Fitting a minibinder to the strands of a DUF3455 protein

A binding site made of β-strands poses an awkward chemical problem. Nonpolar side chains sit beside charged ones, and a binder has to cover the first kind without cutting the second off from water or a polar partner. The site here belongs to a DUF3455 domain-containing protein from Catenuloplanes, and the binder is an 86-residue minibinder. Every structure, and every gain, loss or draw below, is a computed estimate rather than a measurement.

The target sequence: MNKTKSRMLKIGSAVAVAGALIGGTLATANAAEQAPGTTEVAAADVSAESRGGGGPRIPQEIAVPAGNRLIGTMQARGQQVYTCTAGAWVFTEPAATLTGRVNNRPVTAIHFKAPTWESIDDGSLVTATVQATSPVTGSIAQLLLKATPAAGSNGVFSKVTFIHRLATSGGAAPAGACTEGARLGVAYRAEYRFYTAG

The starting binder: MRELILSILIGILEPFKDFLEIELKIEGNNVELKVKPKSKKYKKEFLKFKEELFKFLEKYGSTNLEVVNIDKNTGKEIIVKIKIKE

In silico complex, binder last:
Amino acid sequence: MNKTKSRMLKIGSAVAVAGALIGGTLATANAAEQAPGTTEVAAADVSAESRGGGGPRIPQEIAVPAGNRLIGTMQARGQQVYTCTAGAWVFTEPAATLTGRVNNRPVTAIHFKAPTWESIDDGSLVTATVQATSPVTGSIAQLLLKATPAAGSNGVFSKVTFIHRLATSGGAAPAGACTEGARLGVAYRAEYRFYTAG
Amino acid sequence: MRELILSILIGILEPFKDFLEIELKIEGNNVELKVKPKSKKYKKEFLKFKEELFKFLEKYGSTNLEVVNIDKNTGKEIIVKIKIKE
Repeated sequence: MNKTKSRMLKIGSAVAVAGALIGGTLATANAAEQAPGTTEVAAADVSAESRGGGGPRIPQEIAVPAGNRLIGTMQARGQQVYTCTAGAWVFTEPAATLTGRVNNRPVTAIHFKAPTWESIDDGSLVTATVQATSPVTGSIAQLLLKATPAAGSNGVFSKVTFIHRLATSGGAAPAGACTEGARLGVAYRAEYRFYTAG
Repeated sequence: MRELILSILIGILEPFKDFLEIELKIEGNNVELKVKPKSKKYKKEFLKFKEELFKFLEKYGSTNLEVVNIDKNTGKEIIVKIKIKE
């Protein structure tokens, strides 16, 4: 009983050509939000001192560079989205909601491609590039990312210099064959920490 | 399941229709949603919509739908493509 087919939008939804660029090796559980290849930064001997409260320990290979201090901790829930390219699941983007505190204020944020974090409270944006990884068996890796707030951004993310992704669970691409062009969201959780100069 | 997911998505959109420009394209199980504020004064409503959208994607995204793409999310516009699972 089709009352109204007013939603008949016939656009050629042709699948975009994915270049055959070599994403196949990224089928491993270390689907990072960015390409690998960073040599290990000489680790500072000191992890940032965690305030108590049972937060995850910081592996030395992802230690935040000296001169940066923690300003926020947020819990993420969402998914890592993959696309099947050349027979392998290739990481495409996250889609997650974060809740927590930044500068002792409650903050809600969303997390999506580039990678980007955006505050729902004030609209400030920060992007980042993976600097180092620390593998976690059975899930996506923990990350150190060097951050770049959006130009002209004011608000909670406007001075972020580094971001940690910690305490990760889930999110890893499944093993096995996949159908070209298929998409898959894999649920993940993580703790993101945000740092600023000082 | 398709009808339920679409009904939920439309229910998320409805409170925002006076504040946001919403383009919804549905072809079978493929849905493309493009949203931006009608003007800069609706920035808060746009941010709230994005929060509700991401909660929806989190809740249904591994079992009931596939997120195909999230594009042009620079604080001014968001384009989301999903495929509803049968």

The binder meets the target mainly through its second helix and third strand. Each trial makes one or more replacements in the running best, which at first is the starting binder.

Scoring L47N suggests much poorer binding to the target. Leucine 47, on the binder's second helix, rests against target I120 and G123. Asparagine is similar in size but polar, so it probably makes a poor neighbour for isoleucine. The variant cannot be placed reliably on the target, which leaves its contacts unknown.

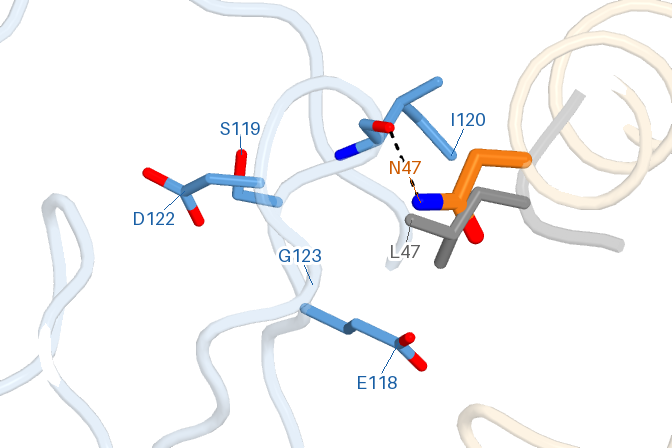
L47N near target I120 and G123, with the old side chain in gray, the new one in orange and target residues in blue. Dashes in these pictures mark polar contacts in a single prediction; the text counts only contacts that most of the models share.

The E58K variant is predicted to be a far weaker binder than the running best. Further along the same helix, the glutamate lies against target R77 and G78. Lysine would bring a positive charge close to that arginine, so repulsion is a plausible cause, though there is no trustworthy pose to confirm it.

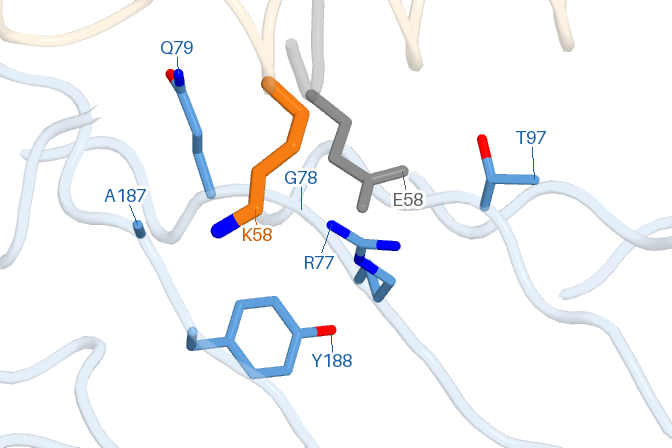
E58K beside target R77, G78 and Q79.

With K44N and V67Q together, the binder is expected to bind much less readily. Binder K44, on the helix, has no lasting contact, while V67, on the binder's third strand, touches target V81. That makes the glutamine the likelier suspect, but the replacements are not tested apart and the new arrangement is uncertain.

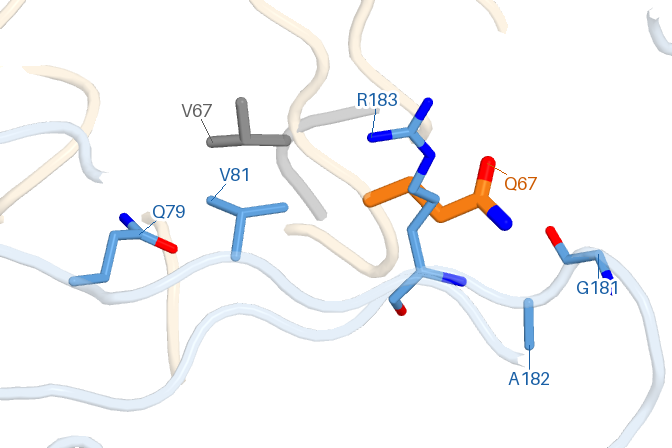
V67Q laid onto the earlier design's pose, near target Q79, V81 and R183.

If F54L were made, binding would probably be badly compromised, according to the prediction. The phenylalanine reaches from the helix into a nonpolar patch formed by target A95, A96, I110 and F112. Leucine is also greasy but presumably covers less of it, and no dependable pose emerges.

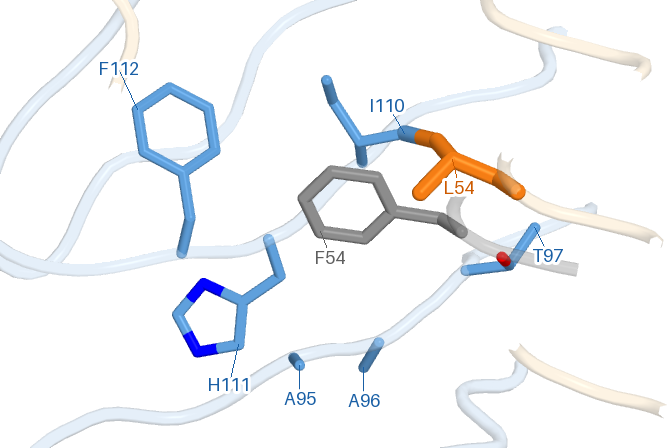
F54L among target A95, A96, I110 and F112.

The computed effect of F54E on binding, judged against the running best, is a large reduction. Its placement is again unresolved. Glutamate removes the ring and offers a charge to the same nonpolar patch, where shedding its water would probably be costly.

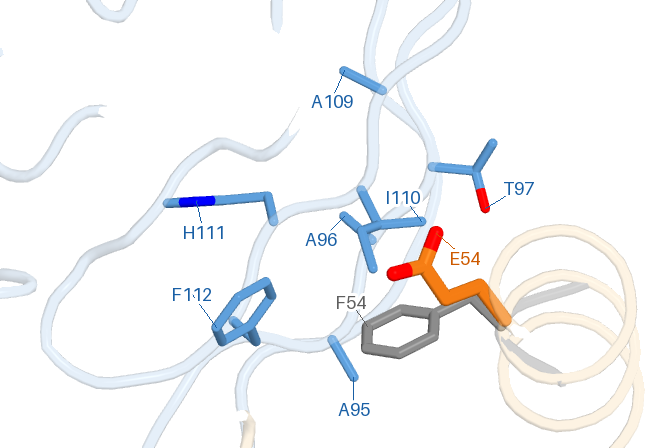
F54E laid onto the earlier design's pose, with target A95, I110 and F112.

Scoring S62N suggests poorer binding. This serine on the second helix only grazes target Q79 and G185, and the asparagine variant has no reliable pose. Such faint contacts do not explain the loss.

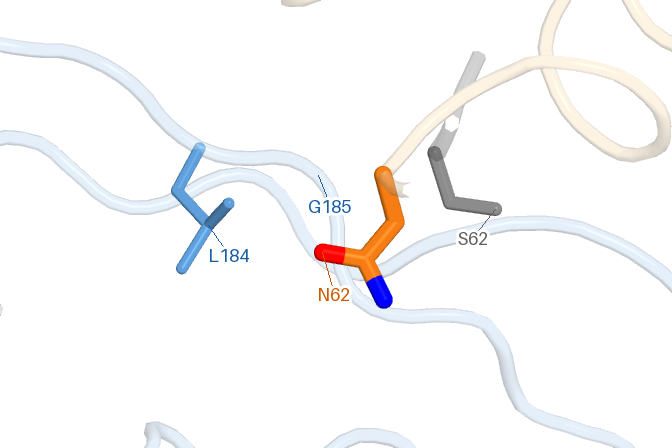
S62N near target L184 and G185.

The E51L variant is a much stronger binder in the prediction, and it becomes the running best. Both side chains reach from the helix to target T108 and I120, but leucine can cover their nonpolar surfaces without burying a charge, which likely accounts for the gain. The binder also shifts, bringing its V67 against target R183 and breaking the salt bridge from its D71 to target K113.

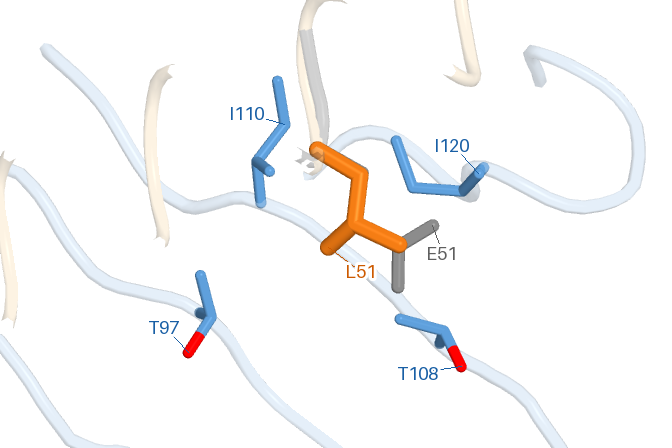
E51L with target T108 and I120, the old binder laid onto the new pose.

Given K50R and V68E on top of E51L, the binder is predicted to bind far less readily. On the helix, arginine keeps the lysine's contact with target I110 and its salt bridge to target E118. On the third strand, the valine's backbone hydrogen bond to target R183 gives way to a glancing touch from glutamate, despite the opposite charges. Binder I70 also loses its backbone bond to target K113, and binder L47 and V67 lose some packing. A disturbed strand may be the trouble, but neither replacement can be blamed alone.

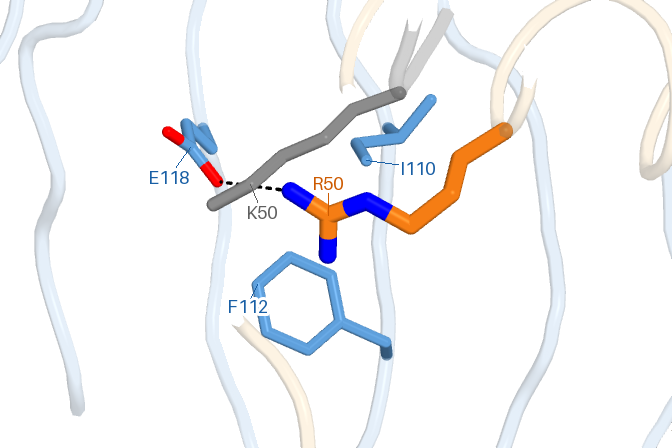
K50R beside target I110, F112 and E118.

If F54I were made, predicted binding would fall steeply. In the running best the ring touches target A95, I110 and F112, whereas isoleucine reaches target A96 and I110. As with leucine and glutamate, the inference is that a smaller side chain cannot span this patch.

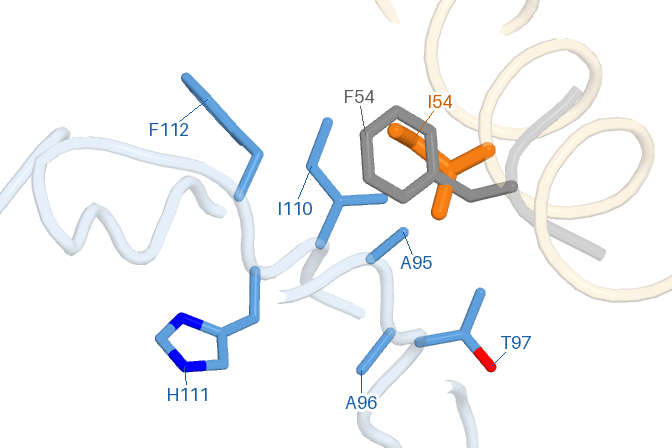
F54I among target A95, A96, I110 and F112.

The modelled effect of D71E on binding is about neutral, and the replacement is not kept. Either residue at this third-strand position bonds to target K113 through its backbone, which may be why side-chain length matters little. Contacts appear elsewhere, including binder I70 against target A95, without a clear benefit.

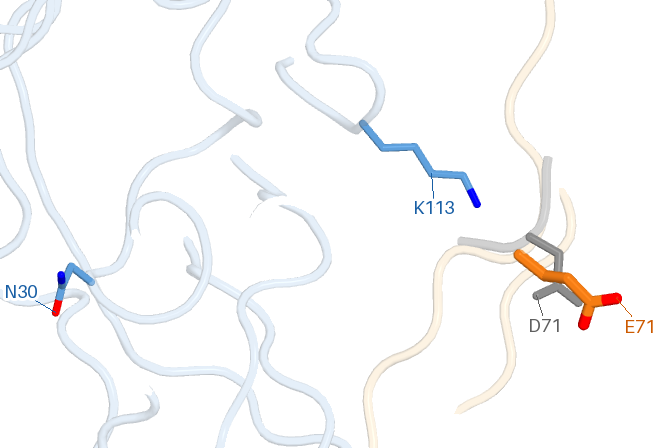
D71E with target N30 and K113.

Scoring I22L with L51F suggests much poorer binding. Leucine 22, on the binder's first strand, gains a contact with target M8. Phenylalanine 51 adds target T97 to its neighbours T108 and I120, and binder E58 forms a salt bridge with target R77. These gains do not explain the result. The ring may be too bulky, though the paired trial cannot establish that.

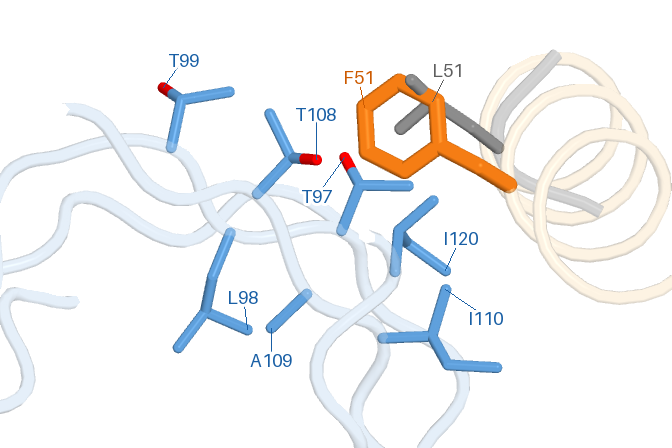
L51F near target T97, T108 and I120.

The I70N variant is a weaker predicted binder than the running best. Isoleucine 70, on the binder's third strand, makes backbone hydrogen bonds to target E93 and K113. Asparagine retains only the bond to E93, and neighbouring binder N69 loses its hydrogen bond to target R183. Isoleucine favors an extended backbone, so it may help hold this stretch in position.

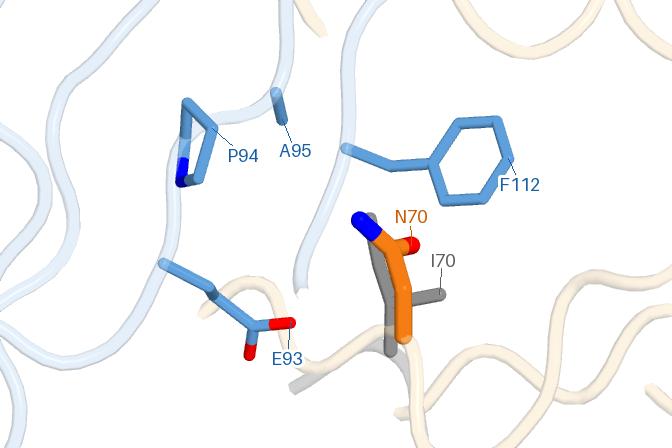
I70N beside target E93, A95 and F112.

Carrying V68F, the binder is expected to bind more readily, and this replacement joins E51L in the running best. The valine's contact is a backbone bond to target R183. Phenylalanine instead lies against target Q79, V81 and A95, and as the pose adjusts, binder E58 gains a backbone bond to target Q79. The ring probably helps by covering nonpolar surface that valine reaches poorly and glutamate does not suit.

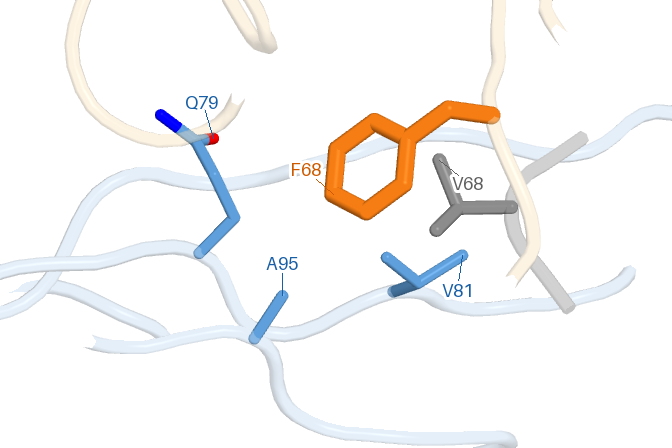
V68F with target Q79, V81 and A95.

If E21P and K43R were made, binding would be expected to suffer. Binder position 21, in the first strand, has no persistent contact before or after. On the helix, arginine loses the lysine's light touch on target D122 and G123, while elsewhere binder D71 regains its salt bridge to target K113. Proline lacks a backbone NH and could unsettle the strand, but the cause remains open.

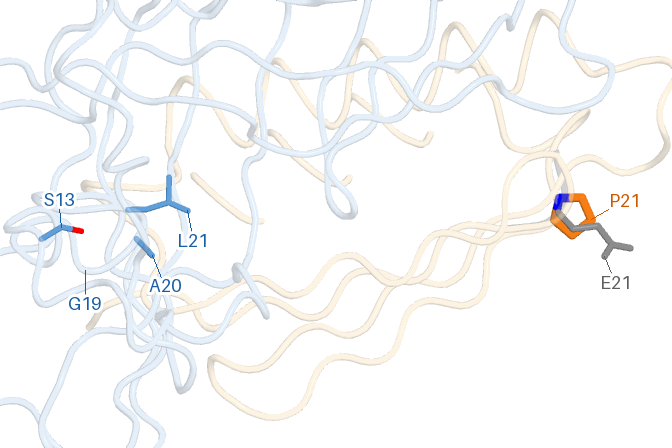
E21P near target S13, G19 and A20.

The predicted effect of D18M, judged against the running best, is roughly neutral, so aspartate stays. Neither side chain makes a consistent target contact from this binder loop, which fits the lack of change.

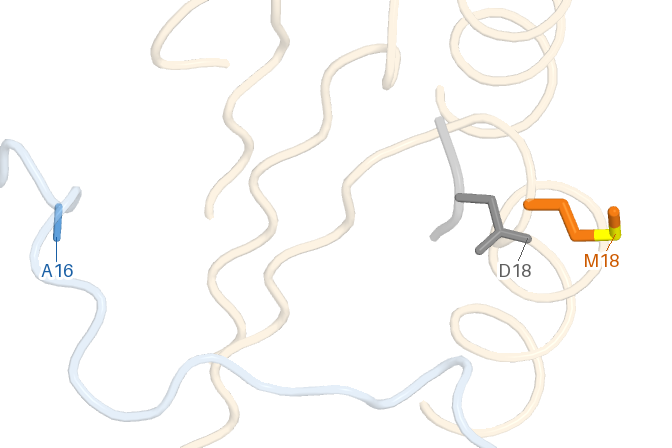
D18M with target A16.

Scoring L51V with F54L suggests far poorer binding. Valine keeps the leucine's target neighbours, T97, T108 and I120, while leucine at binder position 54 trades target F112 for T97. Among other shifts, binder F68 leaves target A95 and binder I70 loses its backbone bond to target E93, although binder K43 gains a salt bridge to target E118. F54L is already damaging alone in the starting binder, so the valine's share is unclear.

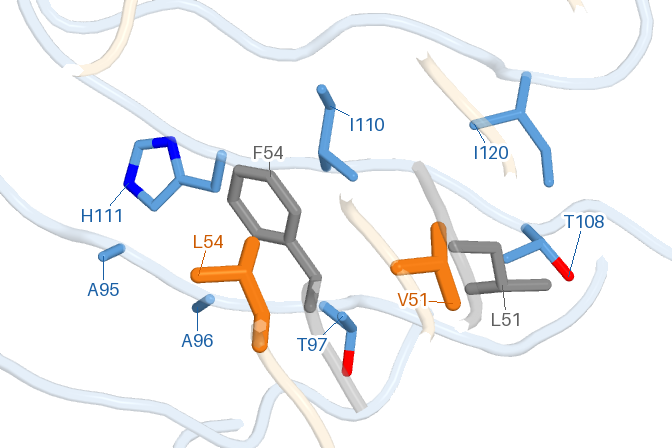
F54L and L51V among target A95, T97, T108, I110 and I120.

The variant with I26S and V67G is computed to be a stronger binder, and both replacements are kept. On the first strand, serine swaps the isoleucine's faint contact with target L9 for one with target I11. On the third, glycine gives up the valine's packing against target R183 and just brushes target R183, L184 and G185. The binder resettles with its L24 against target L9. Smaller side chains may allow a better overall fit, but neither replacement can take the credit alone.

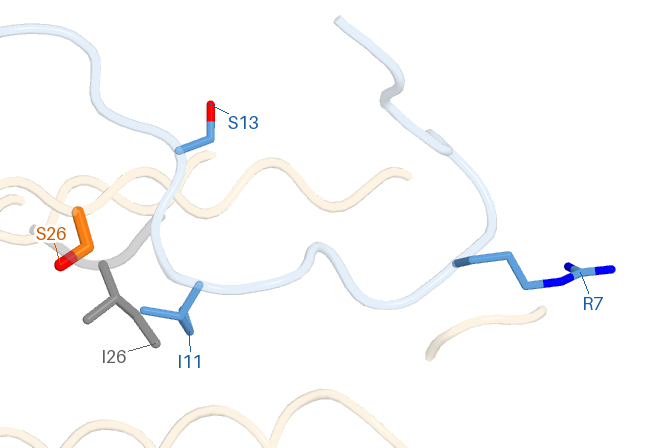
I26S near target R7, I11 and S13.

That design is the best overall. It carries I26S, E51L, V67G and V68F, ranks far above the start in predicted binding, and has a confidently modelled interface.

The final binder: MRELILSILIGILEPFKDFLEIELKSEGNNVELKVKPKSKKYKKEFLKFKLELFKFLEKYGSTNLEGFNIDKNTGKEIIVKIKIKE

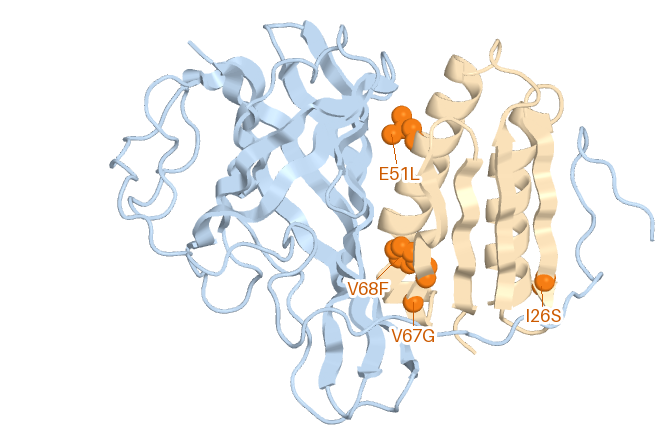
The whole final complex, with the target in pale blue, the binder in pale orange and side chains that differ from the start as orange spheres.

Against this target, the predictions favor a helix with a well-fitted nonpolar face. That means leucine at binder position 47 against target I120 and G123, leucine at 51 against target T97, T108 and I120, and phenylalanine at 54 across target A95, A96, I110 and F112. Charges flank this face, with binder K50 paired to target E118 and binder E58 beside target R77.

On the binder's third strand, they favor phenylalanine at 68 over target Q79, V81 and A95, and isoleucine at 70, whose backbone bonds to target E93 and K113. Small residues at binder positions 26 and 67 are supported only as a pair. The changes to avoid in the binder are a polar side chain at 47 or 70, an acid at 51, a positive charge at 58 and, most consistently, anything that removes the ring at 54.